Researcher: The target is a MaoC-like domain-containing protein from Pseudomonadota, possibly just one domain of it. Its sequence is: MSNRSLDDLNPGDVFKSYGRTVTETDIVLFTSLAGLKLPIFINEEFAKKHTSFGGRICPGLLTATIAAGMMEEILGPATIAALELTDFKFTVPVRPGDTLRAEITIEGKKNLSDGKRGIMHGRVRLYNQRAEQVFEFSEKLMMRRGRVDDLV

The starting design is a 79-residue minibinder: SDIKEVKELLKAAFKGINELAAVKIVLDNASKATTKEELKDVFRKAKFDAENLVGYFGISEEAADKRIATFDELIKLLD

Folding the sequences together gives this model.
């Protein structure tokens, strides 16, 4: 994980995540955990017969959950709490076998009066192995300032 | 209308937006169809996607309605 605090972030900075392949196992585990039962997520024969996608697709919320894991590697050590995740846009279907990567653009920050914390505002975009944007959203994080020597 | 003519009408209908993922999928599937029944099936699936995925994949309600109408017309031309 990176050692970035809020003080190391500036508007216009872009950080890139690791790549992560979405698997059928991910979809089965997520749909089971979340209770998702739409046929496009759980019924391969239905998805093949009725949709243009050739099989089940990754639920949008699973894509968002994978993105959160990617953001943890970039900003997690200094993150106190996620305050808002907003303006979700799902733009390209995600299938088992697709490899996703994320970019976060830092759009702004605001220091709190305590000198210890602040709020980061950023835009996250996810891409597949064909460089197509599959998902984007905005996030606000409460973050620590200063040195992140002691990551609890 | 024959398959070749309907495929050209499909390309014309999506001119300027053919790089969108949903449009690329239907254009690719249509290029592989060799019979009228295969091509109708491509359009039925694309229509289903438009009906059920409004708000997904950058598709507005207005764009989805237009695509549904387009696919209905193209299917009719293959009858």
């Amino acid at each position: 994980m990176s050692n970035r605090s809020l003080d190391d972030l500036n508007p216009g900075d872009v950080f890139k995540s690791y790549g992560r392949t979405v698997t059928e196992t991910d979809i089965v585990l997520f749909t089971s955990l979340a209770g998702l039962k739409l046929p496009i997520f759980i019924n391969e024969e239905f998805a093949k017969k009725h949709t243009s996608f050739g099989g089940r697709i990754c639920p949008g919320l699973l894509t968002a959950t994978i993105a959160a894991g990617m953001m943890e590697e970039i900003l997690g050590p200094a993150t106190i709490a996620a305050l808002e995740l907003t303006d979700f846009k799902f733009t390209v279907p995600v299938r088992p076998g697709d490899t996703l990567r994320a970019e976060i653009t830092i759009e702004g920050k605001k220091n709190l009066s305590d000198g210890k914390r602040g709020i980061m505002h950023g835009r996250v975009r996810l891409y597949n192995q064909r460089a197509e944007q599959v998902f984007e959203f905005s996030e606000k994080l409460m973050m620590r300032r200063g040195r992140v020597d002691d990551l609890v | 209308s024959d398959i070749k003519e309907v495929k050209e009408l499909l390309k014309a209908a999506f001119k300027g937006i053919n790089e969108l993922a949903a449009v690329k999928i239907v254009l690719d599937n249509a290029s592989k169809a060799t019979t009228k029944e295969e091509l109708k099936d491509v359009f039925r699936k694309a229509k289903f996607d438009a009906e059920n995925l409004v708000g997904y994949f950058g598709i507005s309600e207005e764009a989805a309605d237009k695509r549904i109408a387009t696919f209905d017309e193209l299917i009719k031309l293959l009858d």

Where does it sit on the target?

Modeller: Mainly on two loops, around target Ser52 and Val92. Every structure and outcome here reflects a computed picture of the interface, with no laboratory measurement behind it.

On binder helix 2, Ala21 meets target Val92, Lys24 forms a salt bridge with Glu132, and Ile25 lies against Ser52, Phe53 and Pro93. On binder helix 3, Lys45 and Phe48 rest against target His50 and Thr51, while Asp49 hydrogen-bonds to Ser52. In the following binder loop, Leu53 touches target Phe53, and Phe57 spans both target loops.

Researcher: Assuming the Y56Q mutant were built, would it beat the starting design at binding?

Modeller: Most likely, yes, by the prediction, so it becomes the incumbent, the design that further mutations build on. Tyrosine and glutamine at this loop position both only graze target Phe90. Elsewhere, binder Phe57 gains target Ile57, and binder Asp49 loses target Thr51. The benefit may be indirect, through how the loop settles.

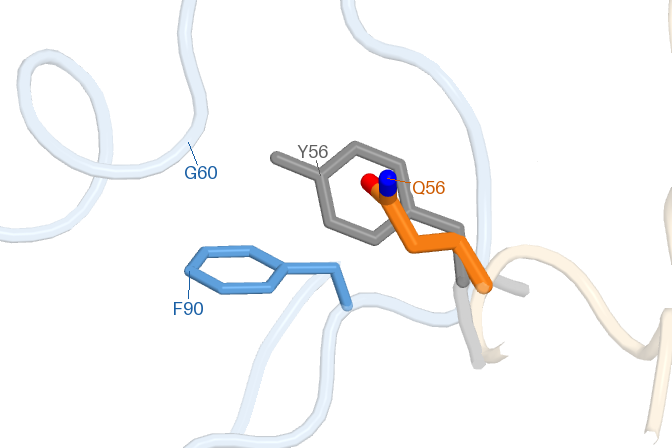
Y56Q is shown with target Gly60 and Phe90, the old side chain in gray, the new in orange and target residues in blue. Only one of the repeated predictions is pictured each time, with dashes for its possible hydrogen bonds; the text follows the consensus of the predictions, so the two can differ.

Researcher: Is predicted binding better after D49N, or not?

Modeller: It's far worse. Binder Asp49 hydrogen-bonds to both the backbone and side chain of target Ser52 and touches Phe53. With asparagine, the binder cannot be placed reliably. A charged carboxylate plausibly accepts those bonds better than a neutral amide.

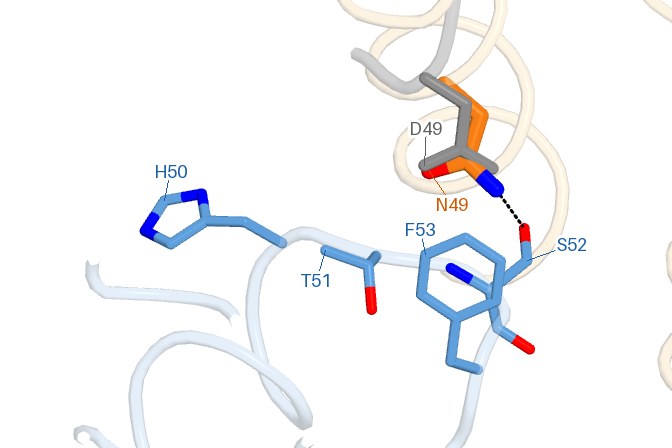
D49N is shown with target His50, Thr51, Ser52 and Phe53.

Researcher: Should I expect A21E with F57G to leave binding intact, or change it?

Modeller: Expect a large change for the worse, with no dependable bound arrangement. Glutamate puts a charge where binder Ala21 met hydrophobic target Val92. Glycine removes the ring that lay against target Phe53, Ile57 and Phe90 through Pro93. Either could be responsible.

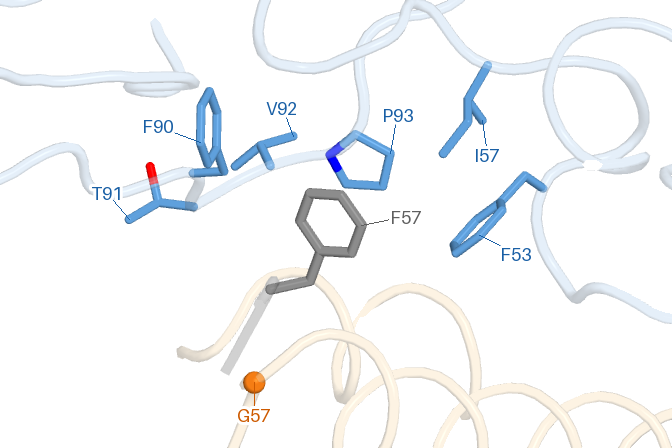
F57G is laid onto the incumbent's pose, with target Phe53, Ile57 and Phe90 through Pro93.

Researcher: Is K45R neutral as far as binding goes?

Modeller: Yes, it's predicted to be neutral, so the incumbent keeps lysine. Both side chains lie along target Lys49, His50 and Thr51. Arginine gives up a hydrogen bond to the backbone of target Lys48, which suggests that bond is dispensable.

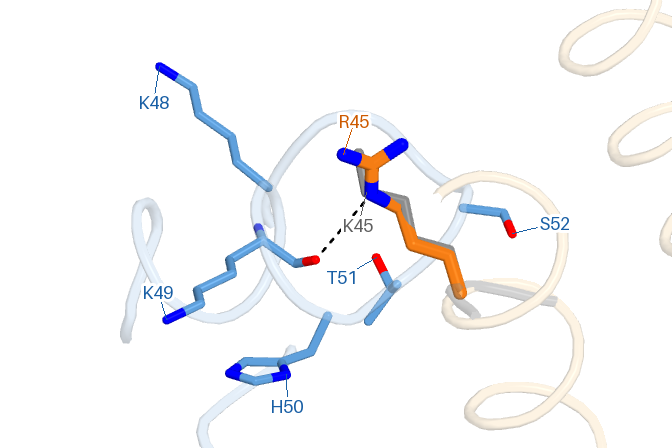
K45R is shown with target Lys48 through Ser52.

Researcher: If Q56F were built, would it outdo the incumbent?

Modeller: Probably not; it's predicted to fall far short. Position 56 still only brushes target Phe90, but binder Phe57 stops nestling against that residue. New contacts, from binder Ala46's backbone to target Ser52 and from Asp49 to Thr51, evidently don't compensate. Since glutamine also beats tyrosine, an aromatic ring may suit this loop position poorly.

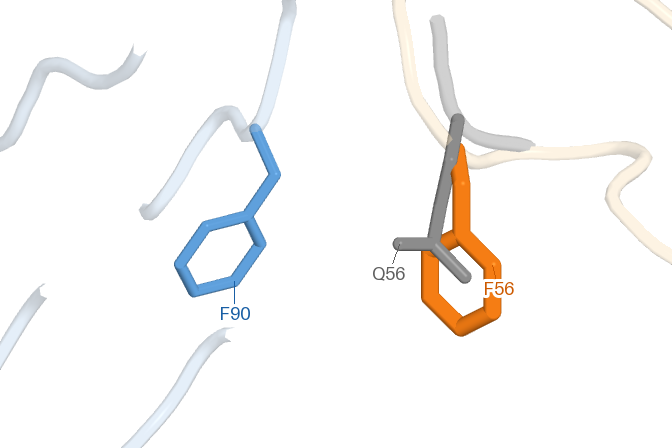
Q56F is shown beside target Phe90.

Researcher: Is binding better after D28K, or not?

Modeller: Not better; it's modelled as unchanged. Neither aspartate nor lysine at this helix 2 position keeps contact with the target, which probably explains why reversing the charge matters so little. Asp28 stays in the binder.

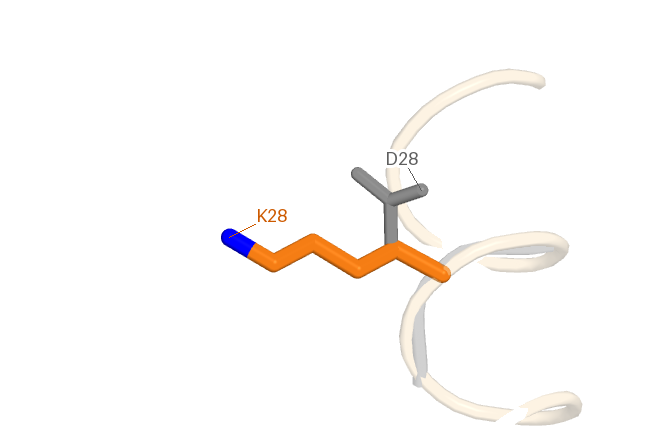
D28K is shown, with no target residue near enough to draw.

Researcher: Should I expect K45L to preserve binding, or change it?

Modeller: Change it, much for the worse, in the prediction. Lysine reached along target Lys48 through Thr51, whereas the leucine mutant has no trustworthy placement. Given that arginine is tolerated, the position seems to need a long side chain with a positive or polar tip.

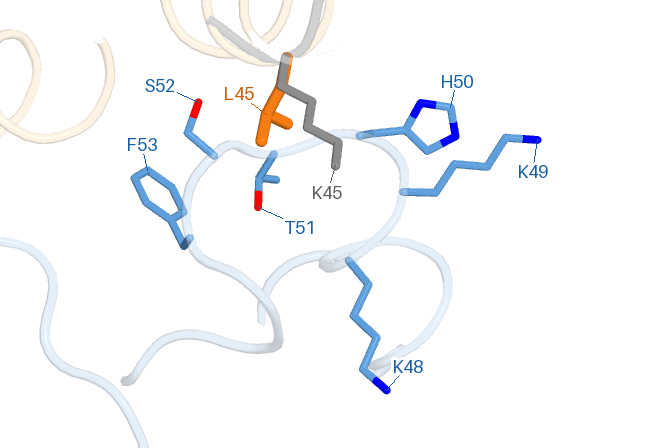
K45L is laid onto the incumbent's pose, with target Lys48 through Phe53.

Researcher: Is N29L with F57K a neutral change?

Modeller: No, it's computed to be highly detrimental, leaving the binder's position uncertain. Asn29, on binder helix 2, only skimmed target Ser52, while binder Phe57 filled a largely hydrophobic patch. Putting a charge in that patch is a plausible cause, but the pair doesn't separate the two mutations.

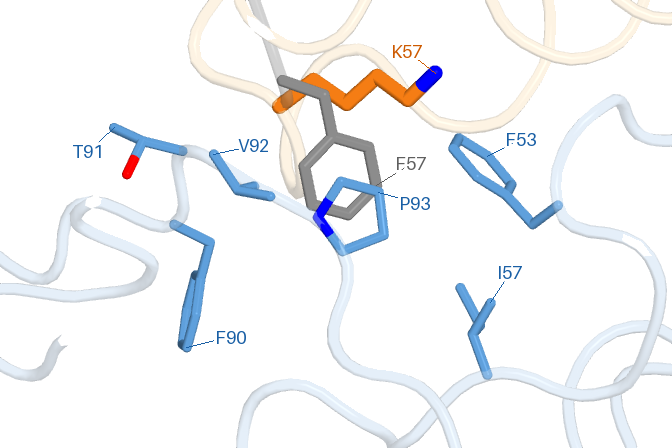
F57K is shown with target Phe53, Ile57 and Phe90 through Pro93.

Researcher: Would a D28E mutant bind better than the incumbent?

Modeller: Probably not; they're predicted to be even, and the incumbent stands. Glutamate keeps the charge and adds length, yet finds no lasting partner on the target. As with lysine, position 28 appears to lie outside the interface.

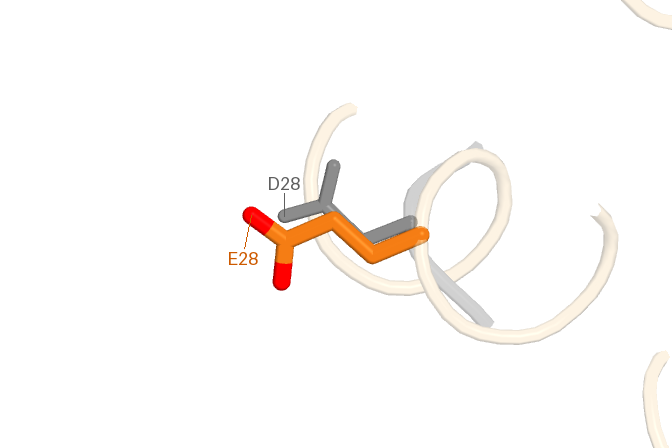
D28E is shown, with no target residue within drawing range.

Researcher: Is binding better after I59M and K66E together?

Modeller: No, the prediction is far worse. Neither loop position 59 nor helix 4 position 66 holds the target, before or after. Yet binder Phe57 loses target Phe53 and Ile57, while binder Ala46 gains a backbone hydrogen bond to target Ser52 and Asp49 picks up Thr51. That suggests an indirect shift of the loop, attributable to neither mutation alone.

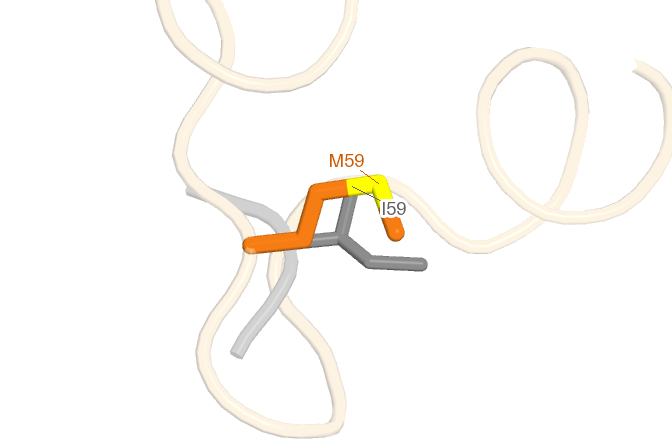
I59M is shown, with no target residue close enough to include.

Researcher: Should I expect L53F to leave binding intact, or change it?

Modeller: Expect a change for the better; this mutant becomes the incumbent. Leucine in this loop touched only target Phe53. Phenylalanine keeps that contact and also reaches target Ile40, although binder Phe57 lets go of target Ile57. The larger ring seems to cover more of the hydrophobic surface.

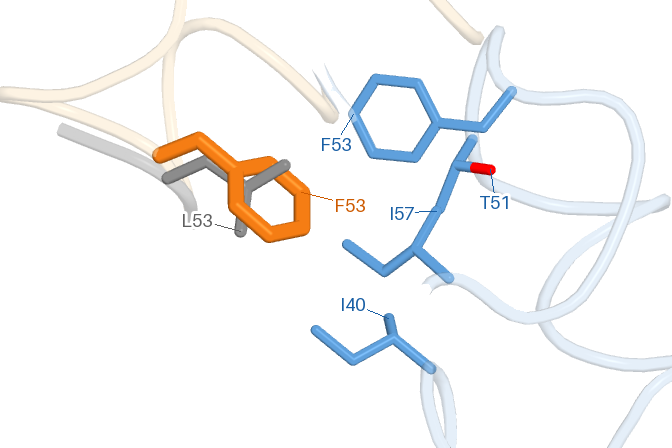
L53F is shown with target Ile40, Thr51, Phe53 and Ile57.

Researcher: Is L77K neutral for binding?

Modeller: Yes, neutral as modelled, and it isn't carried forward. This helix 4 position makes no persistent contact as leucine or lysine, so the added charge presumably goes unnoticed by the target.

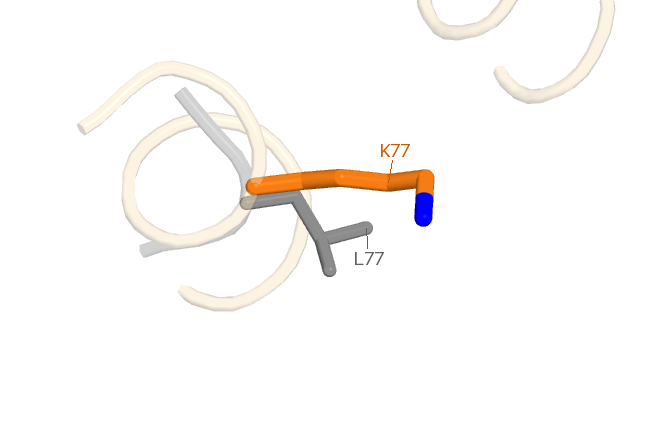
L77K is shown, with no target residue near enough to appear.

Researcher: Assuming a mutant with D49N and R67F were built, would it beat the incumbent?

Modeller: Probably not; it's predicted to fall short. Binder Asn49 touches target Thr51 through Phe53 and keeps the hydrogen bond to Ser52's backbone, but loses the one to its side chain. Binder Asn29 and Lys45 gain bonds to that serine, while binder Ile25 loses target Phe53. Position 67, on helix 4, stays out of contact. The result fits the setback with D49N alone, though R67F's share is unknown.

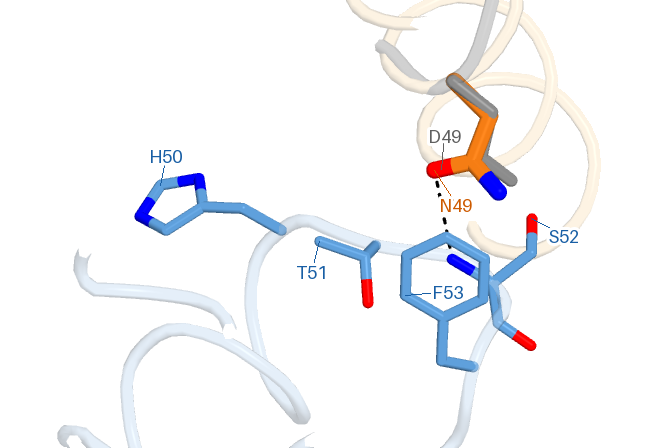
D49N is shown with target His50 through Phe53.

Researcher: Is binding better after I25V, or not?

Modeller: It's predicted to be worse. Isoleucine reaches from helix 2 to target Ser52, Phe53 and Pro93, whereas valine, one carbon smaller, retains only Ser52. It appears too short to bridge the two target loops.

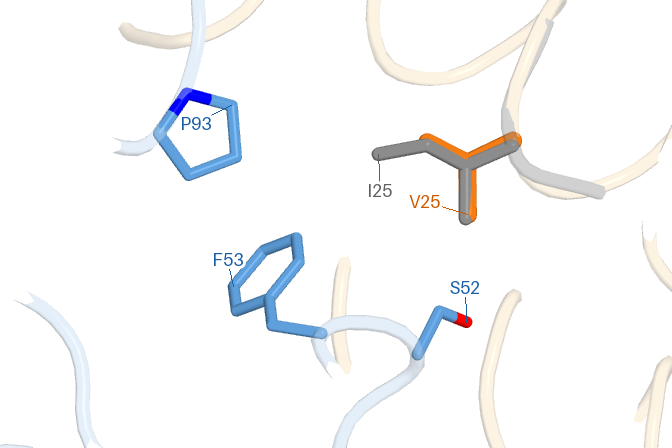
I25V is shown with target Ser52, Phe53 and Pro93.

Researcher: Should I expect I25M with K45R to leave binding as it is?

Modeller: Expect it to improve, and both mutations enter the incumbent. Binder Met25 keeps target Ser52, Phe53 and Pro93. Binder Arg45 keeps target Lys49 through Thr51 but drops Ser52 and the bond to Lys48, and binder Asp49 loses target Phe53. These contacts don't explain the gain. K45R was neutral earlier, hinting that flexible methionine fits better, but I25M isn't seen alone.

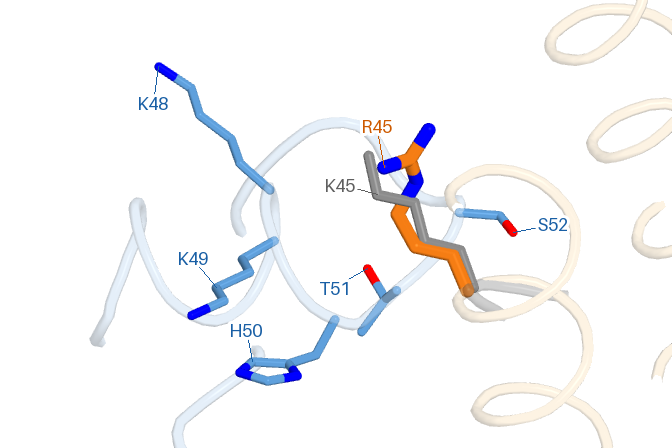
K45R is shown alongside target Lys48 through Ser52.

Researcher: Is A21V a neutral change?

Modeller: No, it's predicted to be strongly detrimental. Alanine and valine both meet target Val92, so the contacts offer no explanation. Perhaps the space is too tight for a branched side chain, or valine's lower helix propensity unsettles helix 2.

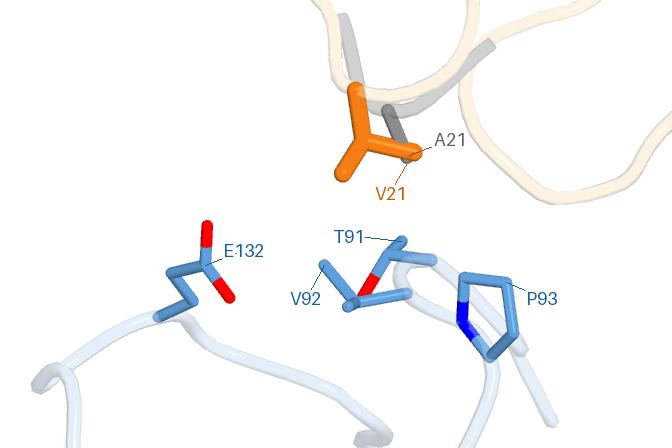
A21V is shown with target Thr91, Val92, Pro93 and Glu132.

Researcher: Would the F53L mutant, restoring the binder's original leucine, beat the incumbent?

Modeller: Probably not; its computed binding falls far short. Leucine holds target Phe53 but loses Ile40. Binder Phe57 regains target Ile57, and binder Asn29 bonds to target Ser52's backbone, without making up the difference. This supports the idea that reaching Ile40 matters.

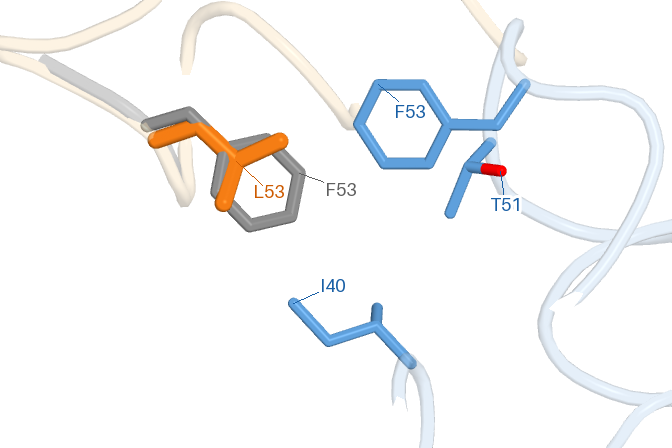
F53L is shown with target Ile40, Thr51 and Phe53.

Researcher: Is binding better after F48L, or not?

Modeller: It's modelled as far worse. The helix 3 phenylalanine rested against target Phe46, His50 and Thr51, and with leucine no convincing complex emerges. Hydrophobicity alone seems insufficient; those aromatic neighbours may need a broad, flat ring against them.

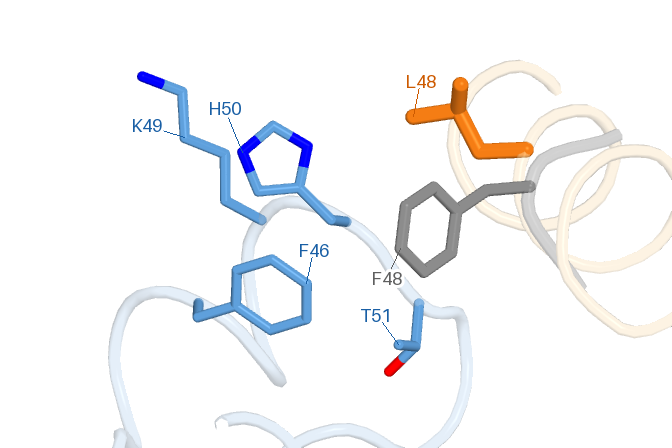
F48L is shown with target Phe46, Lys49, His50 and Thr51.

Researcher: Should I expect F53E to leave binding intact, or change it?

Modeller: Expect it to become much worse, with the binder no longer reliably docked. Glutamate replaces the ring that covered target Ile40 and Phe53, and burying a carboxylate against those nonpolar side chains is likely to be costly.

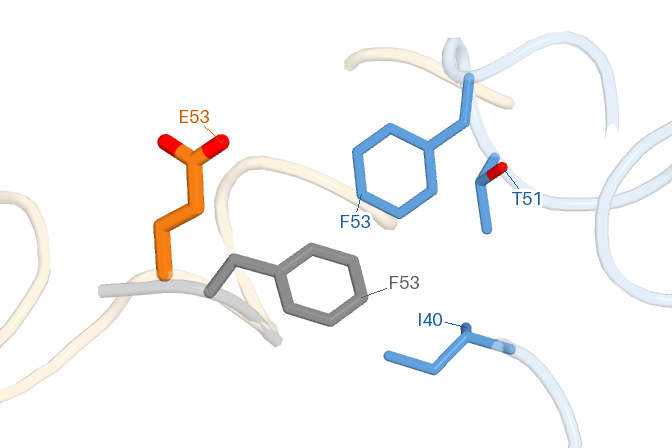
F53E is laid onto the incumbent's pose, with target Ile40, Thr51 and Phe53.

Researcher: Which design comes out best overall?

Modeller: The one carrying I25M, K45R, L53F and Y56Q. It is predicted to bind far better than the start, with a confidently modelled interface. Its sequence is: SDIKEVKELLKAAFKGINELAAVKMVLDNASKATTKEELKDVFRRAKFDAENFVGQFGISEEAADKRIATFDELIKLLD

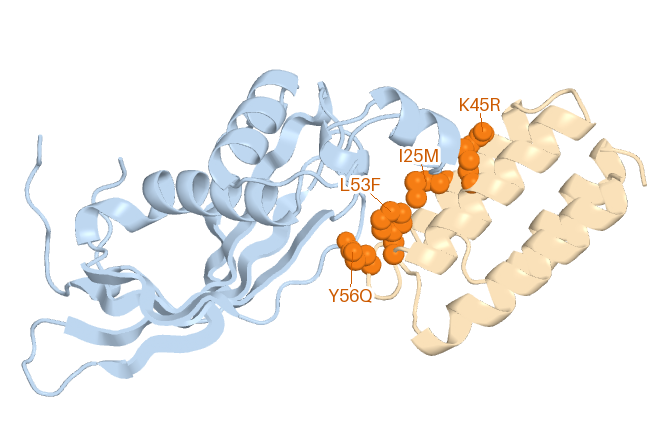
The whole final complex is shown with the target in pale blue, the binder in pale orange and side chains that differ from the start as orange spheres.

Researcher: What does this target want from a binder?

Modeller: The predictions favor aromatic rings on its hydrophobic patches: binder Phe48 against target Phe46 and His50, and binder Phe53 against target Ile40 and Phe53. Binder Phe57 spans target Phe53 and Phe90 through Pro93, with a backbone hydrogen bond to Phe90, though its importance is inferred from contacts and paired mutations.

Around those rings, they favor aspartate at binder position 49 to hydrogen-bond with target Ser52, and lysine or arginine at 45 along target Lys49 through Thr51. Helix 2 does best with a small alanine at 21 and a hydrophobic side chain at 25 long enough to reach both target loops, such as methionine. Binder Lys24 keeps its salt bridge to target Glu132, but is never varied. Glutamine is preferred to an aromatic at binder position 56, while 28 and 77 tolerate the substitutions tried.

The predictions argue against leucine at binder positions 45, 48 or 53, valine at 21 or 25, asparagine at 49 and a negative charge at 53. They also counsel care outside the interface, where a pair such as I59M and K66E may disturb the loop that grips the target.